# Recognition of a prophage protein by a three-helix minibinder

The target is a prophage protein, and the binder is a designed chain of 80 residues.

Target sequence: MYVGKQKNAVEINFMDSARFQSFTYQAEEDMGKEVDGKLTLVAGSIYPANDATAKGIVINDVDLSHGPQPVGVIVEGYIIKERLPETPTPEAIAAMKEIKFRTVTP

Starting binder, the first template: SEEEYERRFRQFNRGFNEILQKNYPEFLKQNPEAAKPGEPSPPLEEFWFQQMQQALENGPPGVREDFEAFLKVLRKMFQQ

This is the structural model for those sequences.
Amino acid sequence: MYVGKQKNAVEINFMDSARFQSFTYQAEEDMGKEVDGKLTLVAGSIYPANDATAKGIVINDVDLSHGPQPVGVIVEGYIIKERLPETPTPEAIAAMKEIKFRTVTP
Amino acid sequence: SEEEYERRFRQFNRGFNEILQKNYPEFLKQNPEAAKPGEPSPPLEEFWFQQMQQALENGPPGVREDFEAFLKVLRKMFQQ
């Protein structure tokens, strides 16, 4: 499994999302949480929800205070589960079939 | 330091979000079918990356360092 060998996309341009399996969706206000007075969809959140509807992992913080916004969602790759702000449920993990969740052992 | 890293990550995200908030309403006006909740959208993805590029090109001094901090966060989540 050589997902991590897609380093060329990062070296060339972060904009080359074709090197990572990601899709762009609309984030809705009801997906956000209040963070420092702003309605925010936090990076590492499970899109659209942490349940059997899960499609992927949010790439960066999205400020929803002024309405819906676009959000990048990783749908295939390796995810270090301990670094997510919310632990994916078994139903969410099963729904994200193209994501390999691993645990970091020091 | 972790404090400096978090500051740069927040700064980049703030600038990127400001550009998105500025430009997204007009994009939706011109592409009303592009943003259906729960559906991936190639036109939306193209818009998203275009705004990311604007955030990098037109950002304040230090934007490159903020971009590198953002990449480090991504590597923590997505790479071995």

The structures and outcomes described here are all computed; none has been tested by experiment.

## Helix 1 and the central aromatics

The first candidate carried a single substitution in helix 1 of the binder, Phe16Arg. With this change applied, binding was predicted to go down sharply, and the template was kept. Phe16 had only brushed the target's Asn60. Arg16 gained a hydrogen bond to the backbone of the target's Asp61, but the modelled pose shifted, and the binder's Asn13 and Asn17 lost hydrogen bonds to Asn60 and to the Asp61 backbone. A likely reason is that a charged side chain was poorly tolerated where an aromatic one had been.

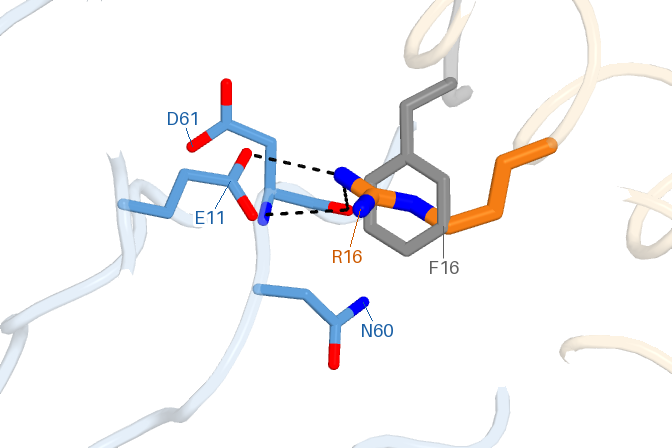
Phe16Arg, with the old side chain in gray, the new one in orange and the target's Glu11, Asn60 and Asp61 in blue. Each close-up shows one of several predicted models, with close polar atoms joined by dashes; the text follows the consensus of the predictions, so the two can differ.

The next candidate joined helix 1 to helix 2 with Tyr24Phe/Trp48Phe. In silico, the pair was expected to lower affinity for the target by a wide margin, so the template did not change. Tyr24 had hydrogen-bonded to the target's Gln26 and packed along Pro68, Gln69 and Pro70. Phe24 kept the packing but, lacking a hydroxyl, lost the hydrogen bond. Phe48 still covered Thr24, Pro70 and Gly72 of the target, and reached Val71. Elsewhere, the binder's Ser41 lost its backbone pairing with the target's Thr24. The missing hydroxyl may have contributed, but the two substitutions cannot be separated.

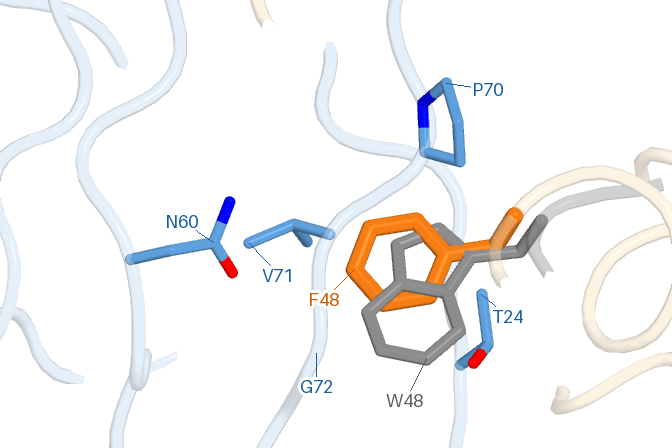
Trp48Phe, with the old binder laid onto the new pose, beside the target's Thr24, Asn60, Pro70, Val71 and Gly72.

## Helix packing and the loop between helices

Leu44Phe/Met77Phe placed a larger aromatic side chain in helix 2 and another in helix 3. The double mutation was predicted to compromise affinity for the target severely, and the template stood. Leu44 had packed against the target's Thr24, Tyr25 and Pro70, while Met77 had paired through its backbone with Ile80. The model found no dependable placement for the altered binder, so there are no new contacts to compare. Added bulk at one or both positions is a possible cause, no more than that.

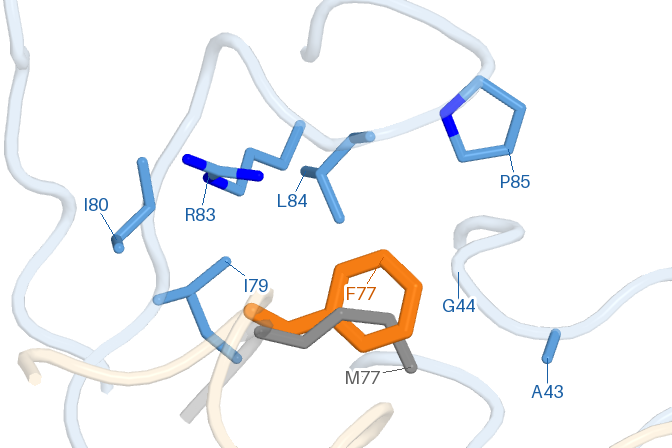
Met77Phe, shown with the target's Ala43, Gly44, Ile79, Ile80, Arg83, Leu84 and Pro85.

Asn13Met/Ala35Ser/Pro40Ala then altered helix 1 and the loop that leads into helix 2. If these three were applied to the binder, binding was predicted to go down, and the template was retained. Asn13 had hydrogen-bonded to the target's Asn60; Met13 could only pack against it. Ser35 made little of the contact that Ala35 had made with Gln26, whereas Ala40 still packed on Phe23 and Tyr25. Exchanging a polar side chain for a greasy one beside Asn60 probably did not help, though the shares of the three changes remain unknown.

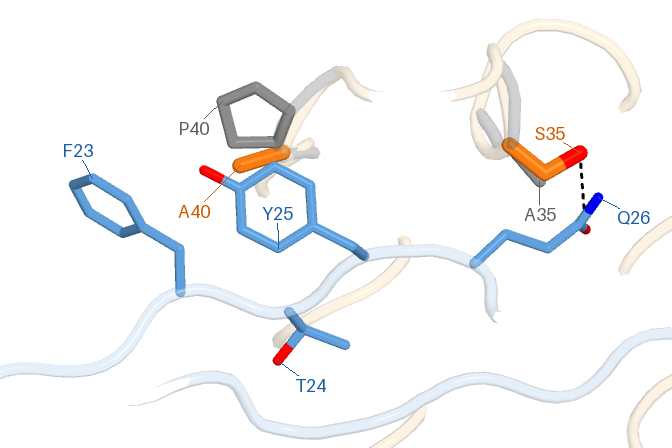
Pro40Ala and Ala35Ser in the binder's loop, near the target's Phe23, Thr24, Tyr25 and Gln26.

## The C-terminal tail

Gln79Glu was a lone substitution just beyond helix 3. In silico, it was expected to raise affinity for the target, and the candidate became the new template. Gln79 had made only slight contact with the target's Phe20, Tyr78 and Ile80. Glu79 formed a salt bridge with the target's Arg19, and the binder's Trp48 also came to pack on Ile59. The simplest inference is that a negative charge suited a site beside a positively charged arginine.

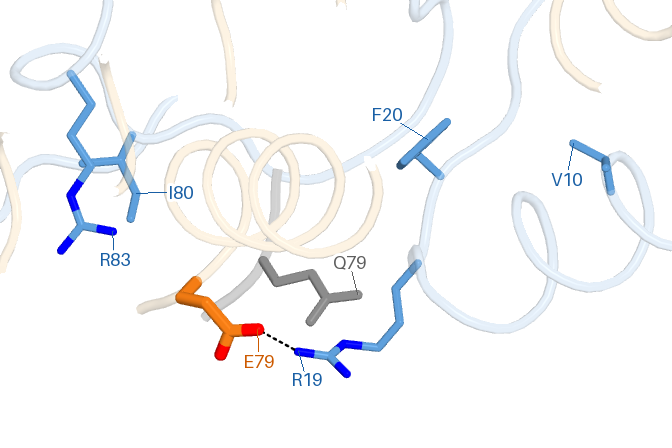
Gln79Glu, with the target's Val10, Arg19, Phe20, Ile80 and Arg83 drawn around it.

## The faces of helices 2 and 3

Glu46Arg/Phe47Tyr/Phe67Ala was built on that template. The triple mutation was predicted to compromise affinity for the target, and it was not carried forward. Residue 46 had no lasting contact with the target either before or after. Tyr47 packed on the target's Pro70 just as Phe47 had. Phe67 had lightly touched Val10 and Asn13 of the target, and Ala67 touched nothing. The pose also shifted, and Trp48 lost its packing on Ile59. Lost aromatic bulk at position 67 may have mattered, but the grouping leaves this open.

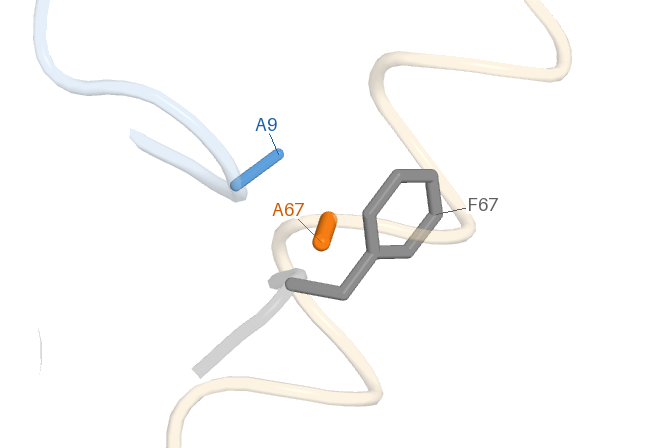
Phe67Ala, with the old binder laid onto the new pose and the target's Ala9 drawn.

Phe49Pro/Leu74Ile came next, one change in helix 2 and one in helix 3. Applied together, they were predicted to make binding go down steeply, and the template remained in place. Phe49 had packed on the target's Glu11, and Leu74 had sat against Phe14, Phe20 and Ile59. No trustworthy arrangement of the new complex emerged. Proline tends to disrupt the middle of a helix, which makes Phe49Pro a plausible culprit, but the candidate does not isolate it.

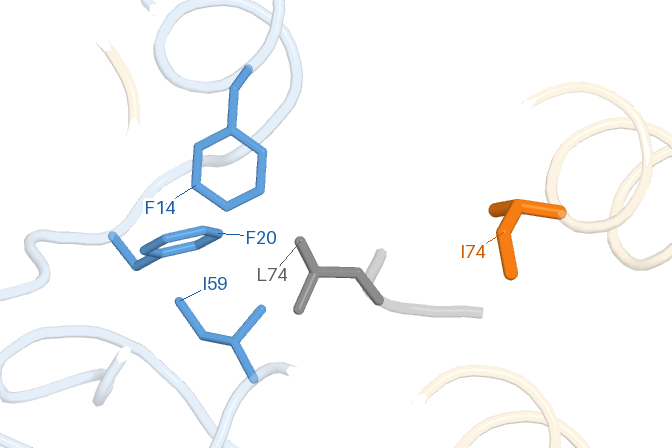
Leu74Ile, laid onto the earlier design's pose, with the target's Phe14, Phe20 and Ile59.

Glu39Pro/Leu74Phe/Arg75Ile returned to position 74 in different company. In silico, the combination was expected to lower affinity for the target, so the template was unchanged. Phe74 kept Ile59 and gained Ile74 of the target, but gave up Phe14 and Phe20. Ile75 lost the faint contact Arg75 had made with Ser17, and Pro39 still grazed Tyr25. Meanwhile Ser41 lost its backbone pairing with Thr24. Phenylalanine's larger ring may have fitted this pocket less well than leucine, although the other two changes could also be responsible.

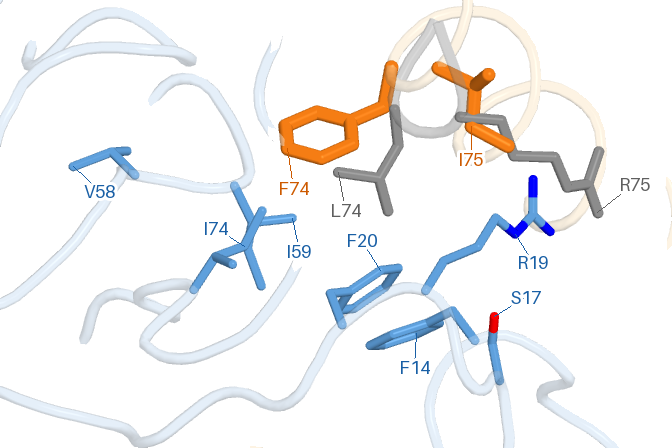
Leu74Phe and Arg75Ile in helix 3, near the target's Phe14, Ser17, Arg19, Phe20, Val58, Ile59 and Ile74.

## Position 16 and the start of helix 2

Phe16Tyr tested a subtler change in helix 1. This mutation was predicted to compromise affinity for the target heavily, and the template was kept. Both Phe16 and Tyr16 made only a glancing contact with the target's Asn60, so the listed contacts do not explain the size of the fall. One inference that fits both arginine and tyrosine is that position 16 disfavors added polarity.

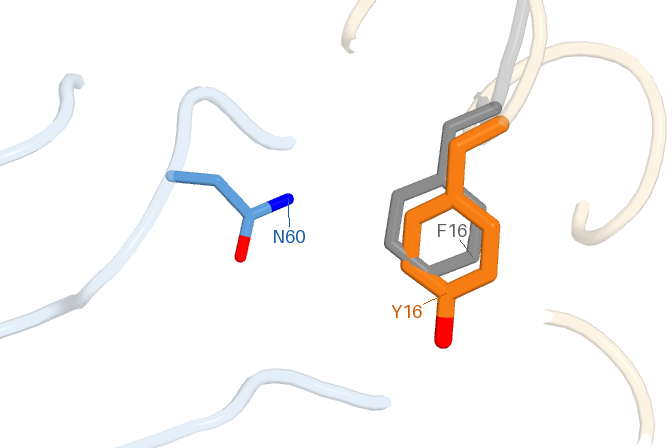
Phe16Tyr, beside the target's Asn60.

Glu39Leu/Leu44Phe again placed phenylalanine at position 44, this time with a changed loop residue. If the pair was applied to the binder, binding was predicted to go far down, and the template held. Leu44 had packed on the target's Thr24, Tyr25, Gln26 and Pro70, while Glu39 had hardly met Thr24 and Tyr25. Once more the model could not place the complex reliably. The recurrence casts suspicion on the bulkier Phe44, but it had a partner on both occasions.

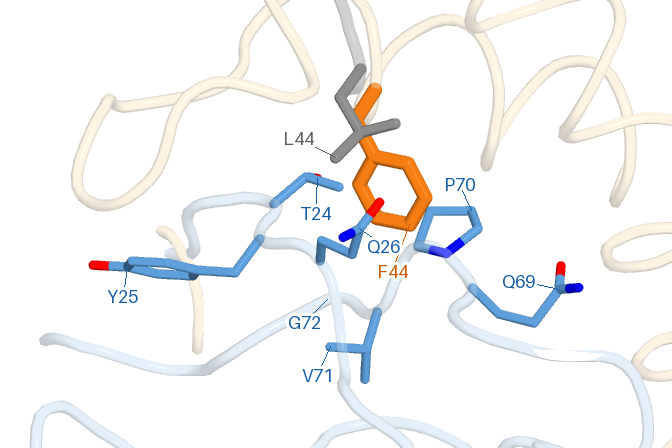
Leu44Phe, laid onto the earlier design's pose, with the target's Thr24, Tyr25, Gln26, Gln69, Pro70, Val71 and Gly72.

Glu45Gln/Gln53Arg changed two positions along helix 2. In silico, the pair was expected to raise affinity for the target, and it became the template. Glu45 had packed on Thr24 while lying close to the target's Glu11, a residue of like charge. Gln45 kept the packing without the negative charge. Arg53, like Gln53, barely reached Asn8 of the target. Relief of repulsion at position 45 is a reasonable explanation, though the contribution of Arg53 was not isolated.

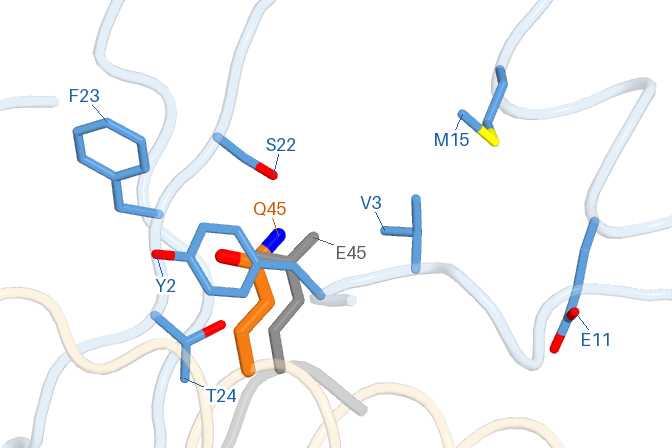
Glu45Gln, with the target's Tyr2, Val3, Glu11, Met15, Ser22, Phe23 and Thr24.

## Helix 1 and the tail together

Phe9Leu/Asn13His/Gln80Asp combined two helix 1 positions with the C-terminal residue. The triple mutation was predicted to boost affinity for the target, and it was adopted as the template. Leu9 gave up Phe9's packing on the target's Ala43. His13 kept the hydrogen bond to the Asp61 backbone, added one to the Asp61 side chain, and packed on Asn60 as well. Asp80 formed a salt bridge with the target's Arg102 and packed on Val104, where Gln80 had made only faint contacts. The new opposite-charge pairing probably helped, but credit cannot be divided among the three.

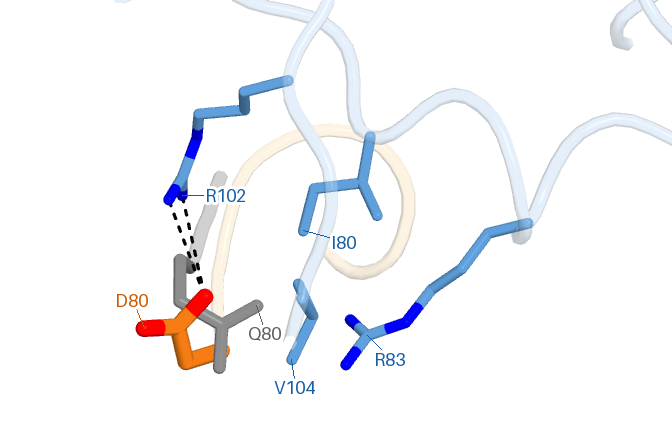
Gln80Asp at the binder's C-terminus, with the target's Ile80, Arg83, Arg102 and Val104.

## The loop and its neighbors

Glu39Gln/Glu46Trp revisited two positions at the target's edge. With both applied, binding was predicted to go down greatly, and the template was not replaced. Gln39 touched Thr24 and Tyr25 as lightly as Glu39 had, and Trp46, like Glu46, had no lasting contact. The losses lay elsewhere: His13 lost its hydrogen bond to the Asp61 backbone, and Phe70 its packing on Asn60. A large hydrophobic side chain that finds no partner on the target is a possible liability, but the contacts do not settle the cause.

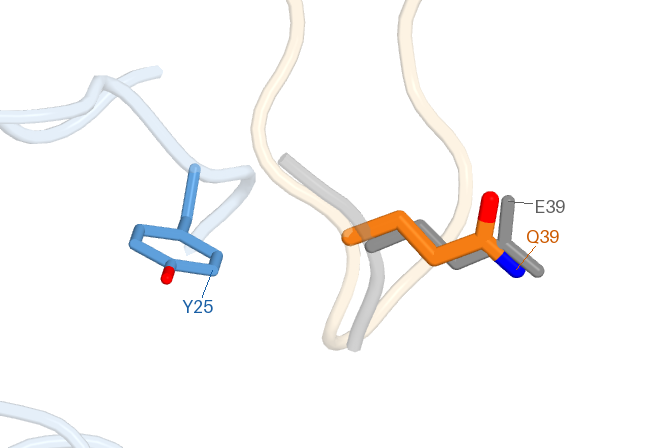
Glu39Gln, with the old binder laid onto the new pose and the target's Tyr25 drawn.

Tyr24Met/Ala35Gln/Gln45Tyr altered three positions that had all touched the target. In silico, the set was expected to lower affinity for the target by a large margin, leaving the template as it was. Tyr24 had supplied a hydrogen bond to Gln26 and packing on Pro68, Gln69 and Pro70; Ala35 had packed on Gln26, and Gln45 on Thr24. The model gave no reliable pose in return. Methionine cannot replace the tyrosine's hydroxyl or ring, which may be part of the reason.

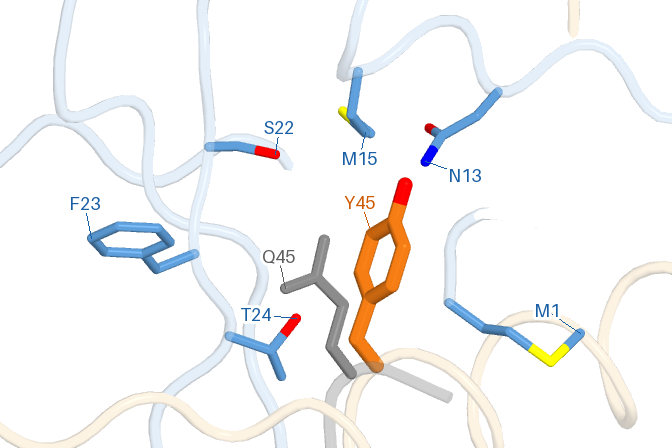
Gln45Tyr, laid onto the earlier design's pose, with the target's Met1, Asn13, Met15, Ser22, Phe23 and Thr24.

Pro40Thr stood alone in the loop. The mutation was predicted to compromise affinity for the target strongly, and the template was kept. Thr40 still packed on Phe23 and Tyr25 and even gained a hydrogen bond to the backbone of Thr24. Yet the pose shifted, Ser41 lost its backbone pairing with that same Thr24, and Leu44 lost its packing on Pro70. The new polar contact apparently did not repay what was lost around it.

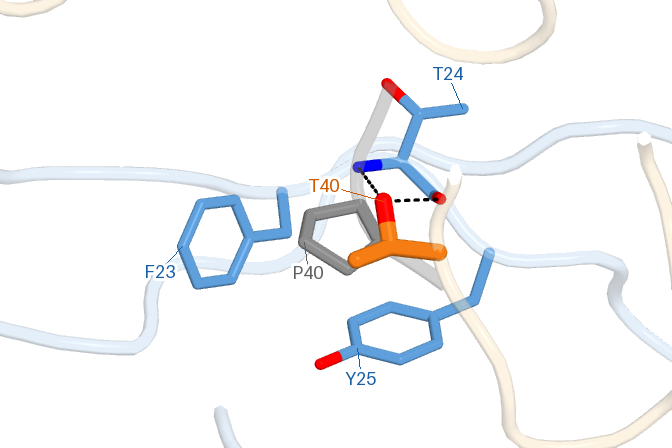
Pro40Thr, near the target's Phe23, Thr24 and Tyr25.

## Position 67 in helix 3

Phe67Ile was another single substitution. If it was applied to the binder, binding was predicted to go down by a large amount, and the template was retained. Phe67 had no lasting contact with the target, and Ile67 merely brushed Val3. The pose nevertheless shifted, and His13 lost its contacts with Asn60 and Asp61. Phe67 may matter for its aromatic bulk within the binder rather than for any direct contact.

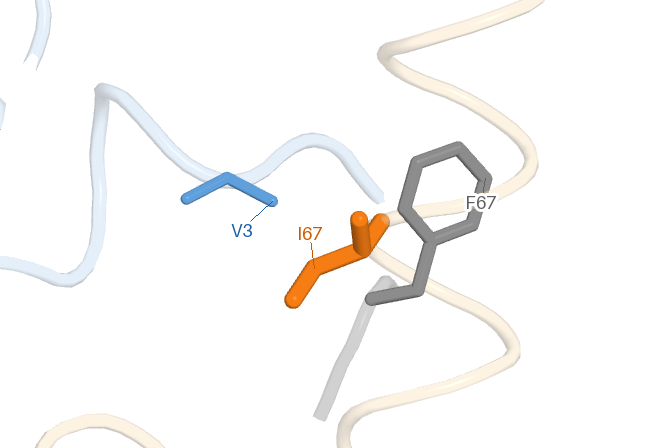
Phe67Ile, with the old binder laid onto the new pose and the target's Val3 drawn.

## The resulting complex

The best design overall was the candidate that introduced Phe9Leu/Asn13His/Gln80Asp, which also carried Gln79Glu and Glu45Gln/Gln53Arg. It was predicted to bind far better than the starting binder.

Final binder: SEEEYERRLRQFHRGFNEILQKNYPEFLKQNPEAAKPGEPSPPLQEFWFQQMRQALENGPPGVREDFEAFLKVLRKMFED

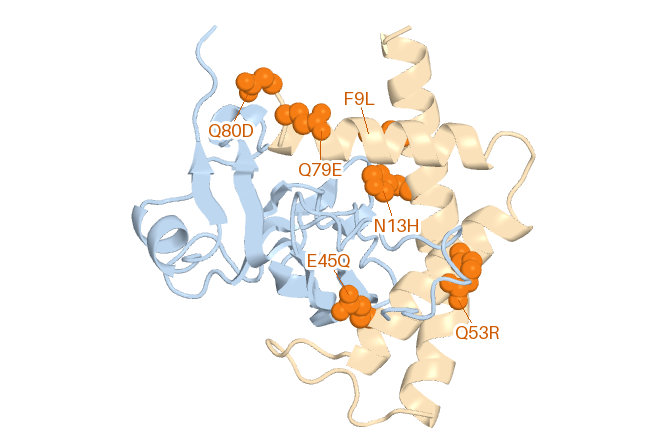
The whole final complex, with the target in pale blue, the binder in pale orange and the side chains that differ from the start as orange spheres.

## What this target wants from a binder

The predictions favor acidic side chains at the binder's C-terminus. Glu79 faces the target's Arg19, and its benefit was seen in isolation; Asp80 faces Arg102, but arrived with two other changes. Near the target's Glu11, they favor a neutral Gln45 over glutamate, with Arg53 as an unresolved companion.

Around Asn60 and Asp61, position 13 appears to need a polar side chain that can hydrogen-bond. Histidine appeared in an improved group and methionine in a weakened one, so this remains an inference. Tyr24 and Trp48 cover the target's proline-rich stretch from Pro68 to Gly72, and are best kept: every group that altered either was predicted to lose affinity.

Leucine is the safer choice at positions 44 and 74, since the phenylalanines tried at both and the isoleucine at 74 came only in losing groups. Pro40 deserves protection, as threonine alone was harmful in the model. So do Phe16 and Phe67, which scarcely touch the target yet tolerated no substitution tried.

What to avoid, on this evidence, is added polarity at position 16, proline within helix 2, and any new contact bought by disturbing the pairing between the binder's Ser41 and the target's Thr24.